The target is bacterial phosphoribosylglycinamide formyltransferase.

Target sequence: MTLEAGPRPVPLAVFVSGRGSNLRSILEAQARGDLGAEVALVLSDRPEAPALEIARAAGAATWSRPWPGREGRDAFFEEADGALGAAGCRLICLAGFMRLLPAWLVRRHPNRILNIHPSLLPAFPGKDAQAQALAYGVKVTGCTVHLVDEQVDHGPILLQRAVEVHEGATVEELSQRILEEEHRLYPEAIRLYVRGGFRLTGRRVIRAGGEATKEA

Starting minibinder: MVEETENETRYTFEKDGKDFEVIISDDEIIFRIDDDVFEFEVGGGMIYAKAPMTYDELDILDDLLDENGYVLEANENNRLRVYPRDDDPFR

This is the structural model for those sequences.
């Protein structure tokens, strides 16, 4: 038996505010056929963000609006959510997005928002994670791709990648090494997500072959 | 309940079965939810957190900060920052 080519690539959106190095890595994996998904929309709160040029050069649709301040936040995200729907996006990837998602948006997209964080969660959440790791004196840190749930930086973990902390490393040096691993990890996590073959048991992601036994 | 002094504004209320206390001052913001405590430095960011914050809790804090003339946002590394809305002092 020969397996058929999979269904059409899953449409996803990437939320960005800046340079878009993780977006670039995701788009490069798409171009190589190594993503299993299609970046259908790149969304930004900064119309001048360099990431939008990366998106356009790769043929991805873009949506951006200048950040309207706190009073306009809900309207901004309602329009953004409308753009997600119009583009058919089934997955949201946060990749250097500077704005806090409102709780109602997170609730509308259960288990459909990914984030990447520059530590081995649960270590060093929410803070300048690379500086924290260095100051604490850990010998190993890394990055984590996780689902966004009701708690910031604490949703179910899809993948992690370890990074050794070298003697005498500066925050800049460590951050750069972690970023290089993020560029490999995020496309891999997207592939894992869109391929399926996993399920959530509480907060654990269980891949095929690691299945927990259910009680009848 | 709101209590205002020259140096701080204090909110105390119950929501969703939890007790909230939020203390907003010129230099520091303390956000308590039952036994969980989050501390922020104005002009910087969160300097202490006993537990992870939920997005619902973050929305509550954001609303109170906005009402008091502050902006709460994330930076590129998802670090929460708080600063006065008007960065040009007195103009």
């Amino acid at each position: 038996m020969t397996l058929e080519a999979g269904p059409r690539p899953v449409p996803l959106a990437v939320f960005v505010s800046g340079r878009g190095s993780n977006l670039r890595s995701i788009l490069e994996a798409q171009a190589r056929g190594d993503l299993g998904a299609e970046v259908a929309l790149v969304l930004s709160d900064r119309p001048e963000a360099p990431a939008l040029e990366i998106a356009r050069a790769a043929g991805a649709a873009t949506w951006s609006r200048p950040w309207p301040g706190r009073e306009g936040r809900d309207a901004f995200f309602e329009e953004a959510d409308g753009a997600l729907g119009a583009a058919g996006c089934r997955l949201i990837c946060l990749a250097g997005f500077m704005r806090l998602l409102p709780a109602w948006l997170v609730r509308r997209h259960p288990n459909r928002i990914l984030n990447i964080h520059p530590s081995l969660l649960p270590a060093f959440p929410g803070k300048d994670a690379q500086a924290q790791a260095l100051a604490y004196g850990v010998k190993v840190t890394g990055c984590t791709v996780h689902l966004v749930d009701e708690q910031v930086d604490h949703g179910p973990i899809l993948l992690q990648r370890a990074v050794e902390v070298h003697e005498g490393a500066t925050v800049e040096e460590l951050s750069q090494r972690i970023l290089e691993e993020e560029h490999r990890l995020y496309p891999e996590a997207i592939r894992l997500y869109v391929r399926g073959g996993f399920r959530l048991t509480g907060r654990r992601v269980i891949r095929a072959g690691g299945e927990a036994t259910k009680e009848a | 309940m709101v209590e205002e002094t020259e140096n701080e504004t204090r909110y105390t209320f119950e929501k969703d079965g939890k007790d909230f206390e939020v203390i907003i001052s010129d230099d520091e913001i303390i956000f308590r939810i039952d036994d969980d405590v989050f501390e922020f430095e104005v002009g910087g960011g969160m300097i202490y957190a006993k537990a992870p914050m939920t997005y619902d809790e973050l929305d509550i804090l954001d609303d109170l900060l906005d009402e008091n003339g502050y902006v709460l946002e994330a930076n590129e590394n998802n670090r929460l920052r708080v600063y006065p809305r008007d960065d040009d002092p007195f103009r």

All structures and effects described here come from computation, not from experiment.

The first variant changes binder asparagine 75 to glutamine and ranks about level with the start. Neither design docks reliably in the model, so there are no contacts to compare. The start remains the running best.

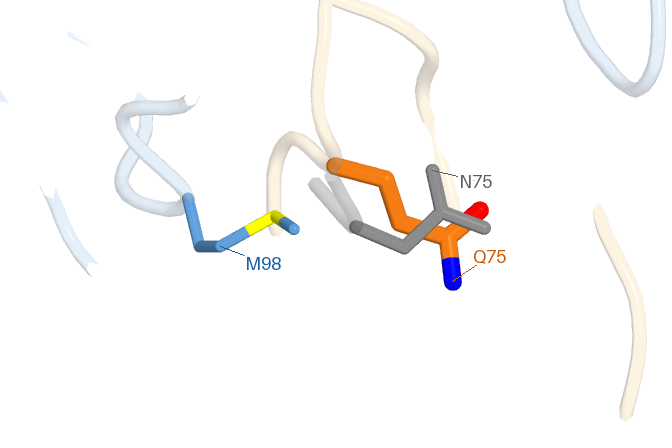
Asparagine 75 to glutamine near target Met98, with the old side chain gray, the new one orange and target residues blue. In every panel, a dashed line is a polar contact in that particular model; only those that persist from model to model count as bonds in the text.

Leucine 72 to isoleucine with arginine 79 to lysine leaves the ranking essentially unchanged. Both strand substitutions conserve side-chain chemistry, and the binder's placement stays uncertain.

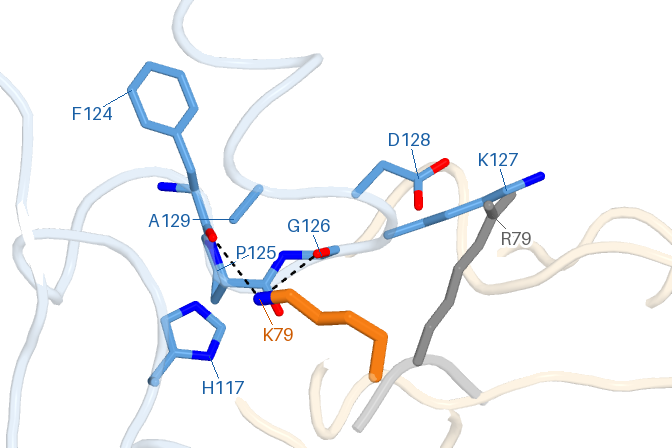
Arginine 79 to lysine, with target His117 and Phe124 through Ala129.

Aspartate 59 to threonine, glutamate 73 to glutamine and asparagine 77 to threonine together rank lower. Two negative charges go, but without a dependable binding mode the drop cannot be traced to any contact.

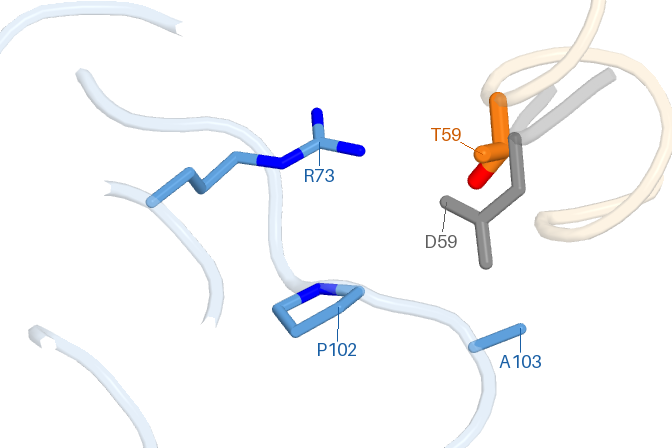
Aspartate 59 to threonine, with target Arg73, Pro102 and Ala103.

Proline 52 to isoleucine, arginine 79 to glutamate and phenylalanine 90 to tyrosine are jointly predicted to strengthen binding. A well-defined complex now appears. The binder's loop residue Ile52 rests against target Gln151 and His154, while its Tyr90 meets target Met98 and makes a backbone hydrogen bond to Arg46. Binder Glu79 lies along target Gly126 to Asp128 and hydrogen-bonds to the backbone of Asp128 and Ala129, which may offset its closeness to the negative Asp128 side chain. No single substitution can take the credit, and all three enter the running best.

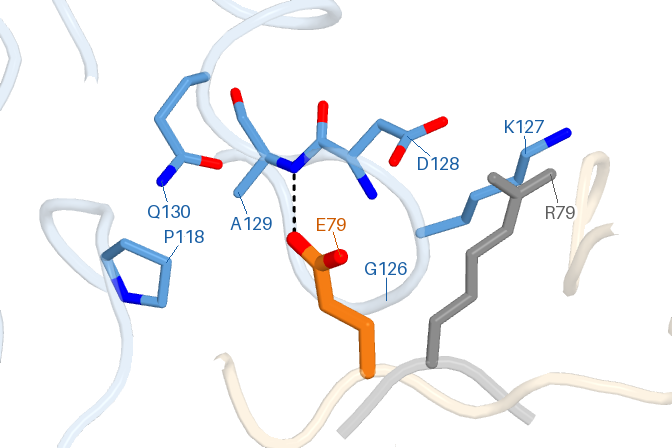
Arginine 79 to glutamate, with target Pro118 and Gly126 through Gln130.

Changing aspartate 66 to asparagine and asparagine 78 to methionine is computed to be unfavorable. Binder Asp66 had touched target Arg70, and binder Asn78 had hydrogen-bonded to target Asn115. The variant no longer docks convincingly, perhaps for want of the charge or of the polar amide.

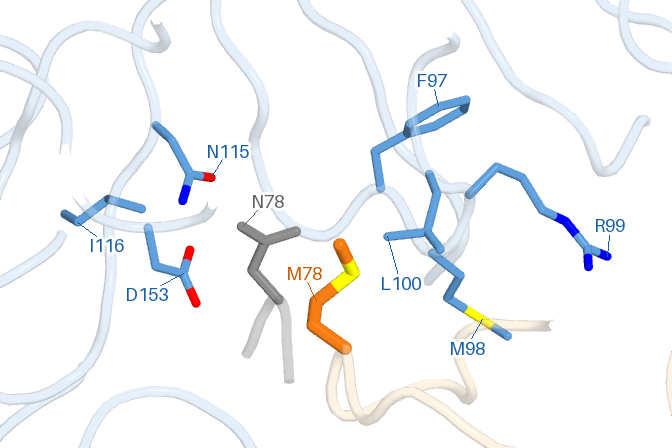
Asparagine 78 to methionine, with target Phe97 through Leu100, Asn115, Ile116 and Asp153.

Leucine 72 to isoleucine, this time with arginine 81 to valine, ranks higher. Binder Ile72 contacts target Leu100 as the leucine did, while Val81 gives up a salt bridge to target Asp128 and finds no lasting partner. Binder Asn77 gains a hydrogen bond to target Gln130, and binder Asn78 stops packing against target Asn115. These contacts hardly explain the gain, though β-branched residues generally suit strands. Both substitutions join the running best.

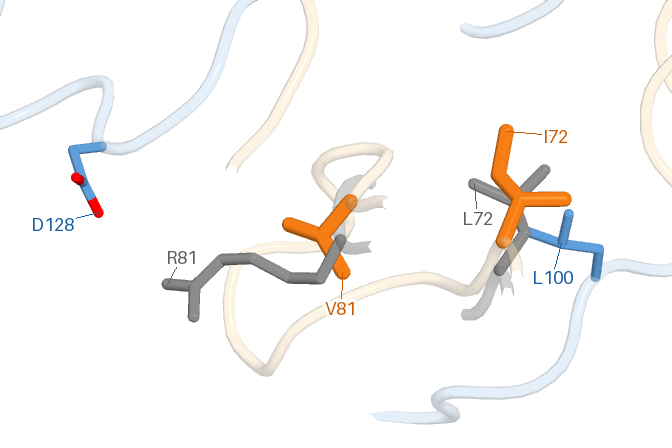
Leucine 72 to isoleucine and arginine 81 to valine, with target Leu100 and Asp128.

Tyrosine 90 to serine is predicted to weaken binding. In the running best, this binder tyrosine leans on target Met98 and makes a backbone hydrogen bond to Arg99. Serine still bonds to Arg99 but loses Met98, suggesting that the ring's nonpolar surface is useful.

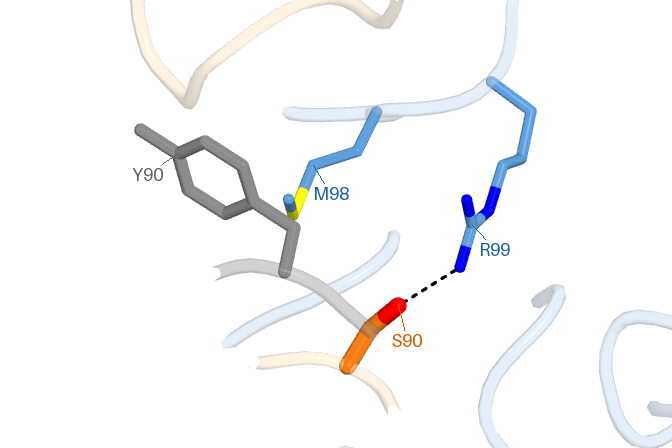
Tyrosine 90 to serine, with target Met98 and Arg99.

With leucine 58 to valine and glutamate 76 to tyrosine, the design ranks far lower. In the binder's helix, Leu58 had packed against target Leu100, whereas the shorter valine only grazes Leu100 and Val152. Binder Tyr76 keeps contact with target Met98 and adds Gly96. Despite some new packing elsewhere, the hydrogen bonds from binder Asn77 and Tyr90 disappear. Poorer coverage of Leu100 is a plausible cause, although the two substitutions are not separated.

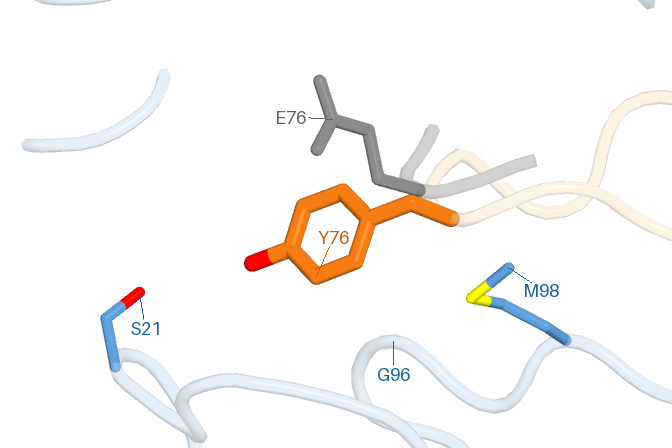
Glutamate 76 to tyrosine, with target Ser21, Gly96 and Met98.

Leucine 58 to asparagine, on its own, is computed to be strongly unfavorable. A polar amide replaces the hydrocarbon that met target Leu100, and the model can no longer place the binder with confidence. This position appears to need a sizable hydrophobic group.

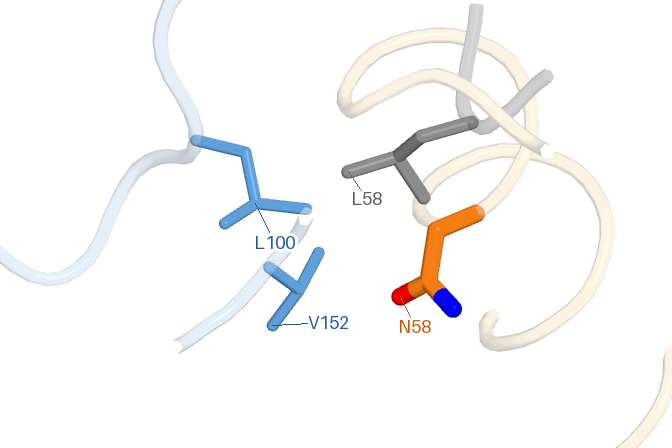
Leucine 58 to asparagine, with target Leu100 and Val152.

Aspartate 62 to lysine is predicted to weaken binding greatly. From the binder's helix, Asp62 had formed salt bridges with target Arg70 and Arg73. Lysine presumably turns that attraction into repulsion, and no reliable complex remains.

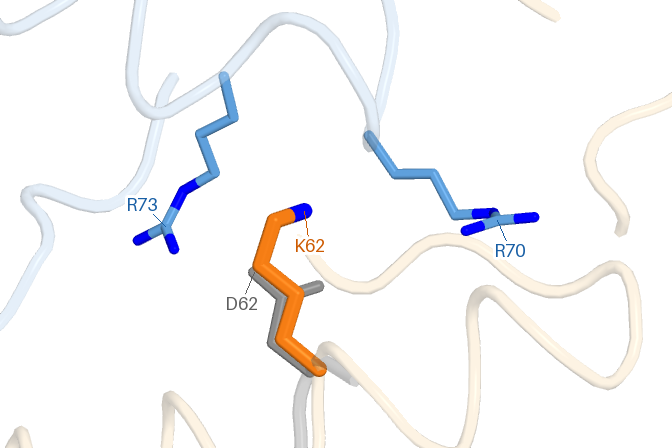
Aspartate 62 to lysine, with target Arg70 and Arg73.

A variant combining aspartate 66 to glutamate, glutamate 79 to glutamine and leucine 80 to phenylalanine ranks lower. Binder Glu66 still touches target Arg70, and binder Phe80 adds target Val152 to its Leu100 contact. Binder Gln79 avoids the like-charge pairing with target Asp128 and bonds to the backbone at Gly126 and Asp128, no longer at Ala129. The bond from binder Asn77 to target Gln130 is lost. These mixed changes point to no clear cause.

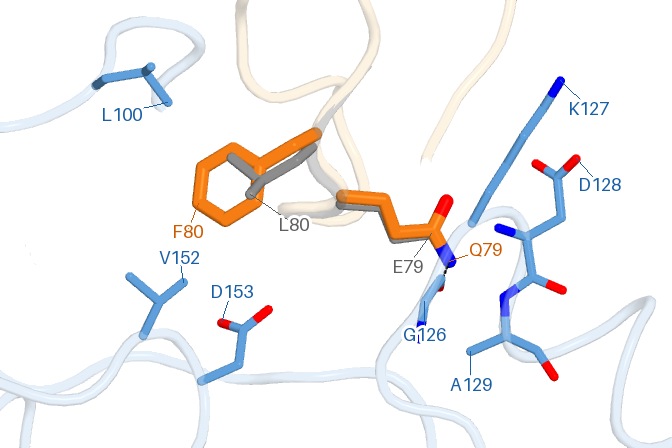
Glutamate 79 to glutamine and leucine 80 to phenylalanine, with target Leu100, Gly126 through Ala129, Val152 and Asp153.

Leucine 58 to isoleucine plus aspartate 59 to asparagine ranks far below the running best, and docking becomes uncertain. Binder Asp59 had paired with target Arg73 and hydrogen-bonded to the backbone of Ala103, and neutral asparagine cannot form that salt bridge. Isoleucine stays hydrophobic but, like valine, may fit the helix or target Leu100 poorly. Either could be responsible.

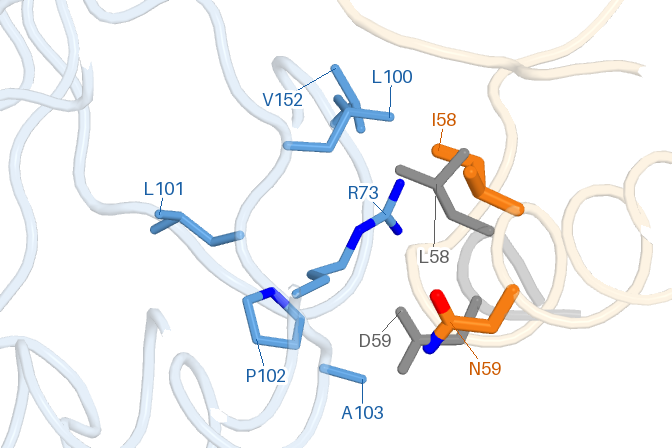
Leucine 58 to isoleucine and aspartate 59 to asparagine, with target Arg73, Leu100 through Ala103 and Val152.

Methionine 46 to tryptophan with isoleucine 52 to valine is computed to be unfavorable. Binder residue 46 only brushes the target's Lys127 loop in either form, and binder Val52 retains target Gln151 and His154 with a smaller side chain. Binder Asn77 again loses target Gln130, but the contacts offer no firm explanation.

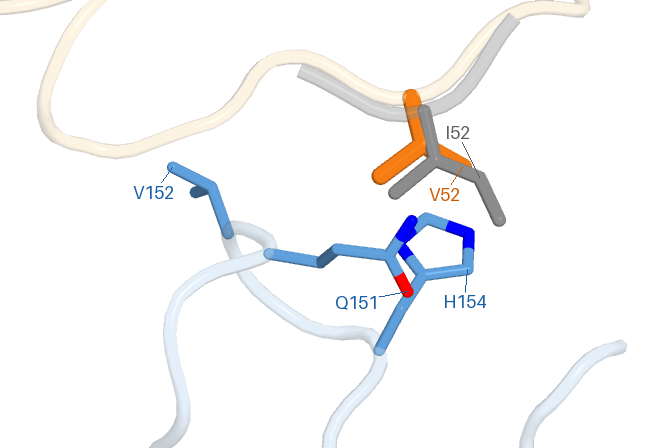
Isoleucine 52 to valine, with target Gln151, Val152 and His154.

Leucine 58 to phenylalanine, glutamate 73 to methionine and alanine 74 to valine make little difference to the ranking. Binder Phe58 keeps the packing with target Leu100, so a large hydrophobic ring seems tolerated in this combination. Binder Met73 forfeits the salt bridge to target Arg99, while binder Val74 keeps the backbone hydrogen bond to target Met98 and also reaches Leu100. Nearby, binder Asn78 gains target His117 as Asn77 loses Pro118 and Gln130. Gains and losses may cancel, and the running best stands.

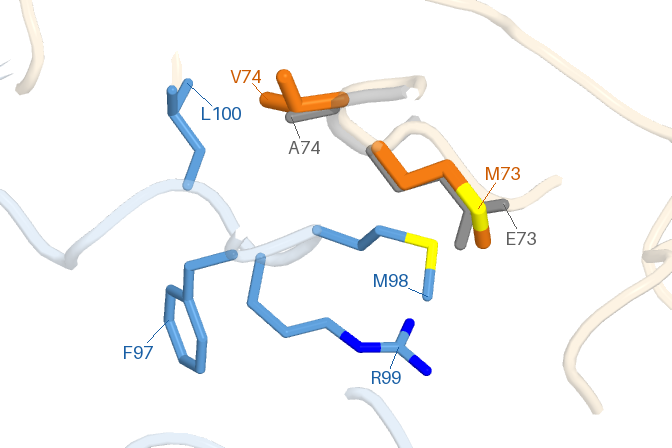
Glutamate 73 to methionine and alanine 74 to valine, with target Phe97 through Leu100.

Together, aspartate 59 to lysine, aspartate 63 to serine and glutamate 73 to leucine are predicted to weaken binding sharply. These binder acids had paired with target Arg73, Arg70 and Arg99, respectively. Removing all three and putting a positive charge near Arg73 probably explains why the binder finds no settled position, though their separate shares are unknown.

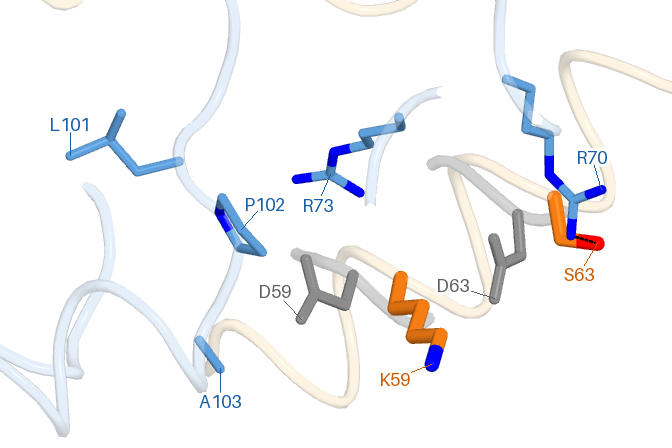
Aspartate 59 to lysine and aspartate 63 to serine, with target Arg70, Arg73 and Leu101 through Ala103.

Alanine 74 to arginine ranks far higher. This binder strand residue keeps its backbone hydrogen bond and packing with target Met98, and its long, positive side chain now reaches target Asp153. That new salt bridge is the likeliest source of the gain. Binder Asn78 also picks up target His117 and the backbone of Ile116, while binder Asn77 loses Pro118 and Gln130 and binder Asp62 loses its packing with Arg70. This variant becomes the running best.

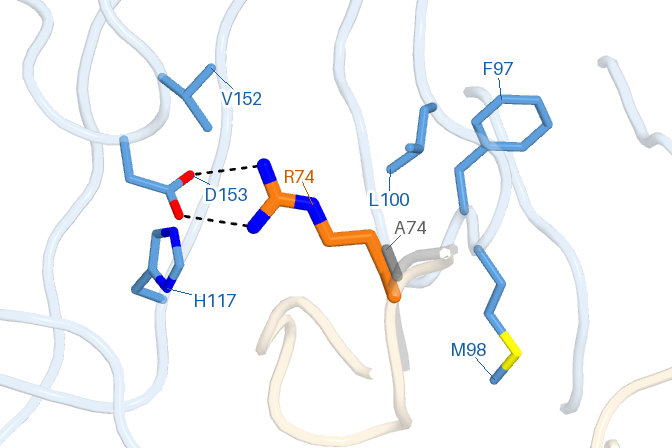
Alanine 74 to arginine, with target Phe97, Met98, Leu100, His117, Val152 and Asp153.

Methionine 46 to proline with asparagine 78 to glycine ranks lower. Binder residue 46 is marginal to the interface before and after. Binder Asn78, however, had hydrogen-bonded to target Asn115 and the Ile116 backbone and rested against His117, whereas glycine only skims Asp153. Losing the amide is the more likely cause, though it is not tested alone.

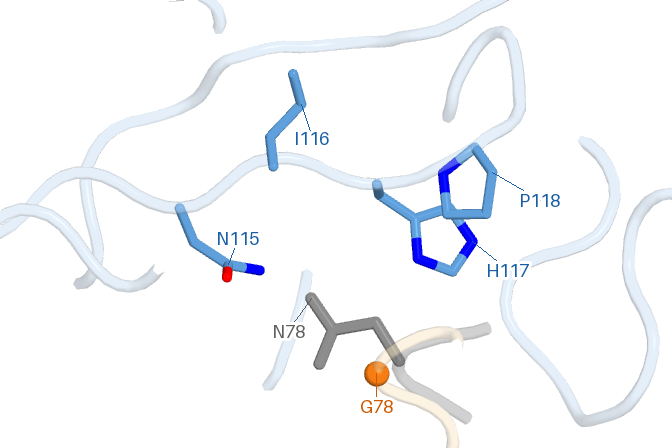
Asparagine 78 to glycine, with target Asn115 through Pro118.

The best design overall is the Arg74 variant, which also carries Ile52, Ile72, Glu79, Val81 and Tyr90. It ranks far above the start, and its interface is predicted with confidence.

Final sequence: MVEETENETRYTFEKDGKDFEVIISDDEIIFRIDDDVFEFEVGGGMIYAKAIMTYDELDILDDLLDENGYVIERNENNELVVYPRDDDPYR

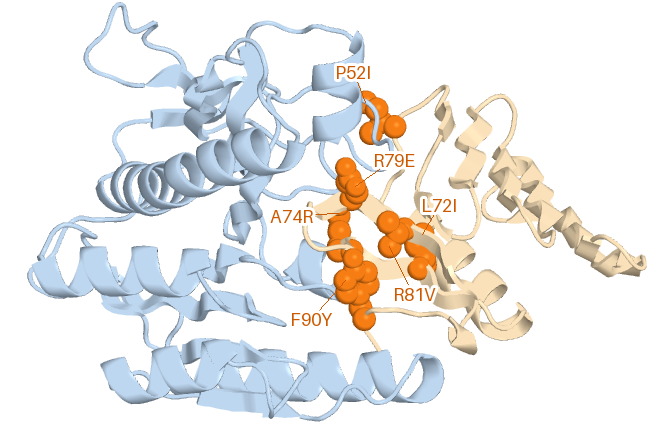
The final complex, with the target pale blue, the binder pale orange and side chains that differ from the start as orange spheres.

The predictions favor a binder that covers target Leu100 and Met98 with nonpolar surface and matches the charges around them. Leu100 is met by binder Ile72 and Leu58, with phenylalanine apparently tolerated at 58, and Met98 by the ring of Tyr90. Binder acids Asp59, Asp62 and Asp63 answer target Arg73 and Arg70, while Asp56 and Glu73 pair with Arg107 and Arg99. Arginine at binder position 74, reaching target Asp153, gives the clearest single gain.

The modelled interface also uses backbone hydrogen bonds from binder Met53, Tyr55 and Arg74 to target Val152, Glu150 and Met98, with Tyr55 and Ile52 packing along the target's loop from Val148 to His154. Polar side chains suit binder positions 78 and 79, where asparagine bonds to target Asn115 and Ile116, and glutamate to the Asp128 and Ala129 backbone. The predictions argue against a positive charge facing Arg70 and Arg73, a polar residue at 58 and a small one at 90. More tentatively, since these came only in combinations, they also disfavor β-branching at 58 and replacing Asp59 or Asn78.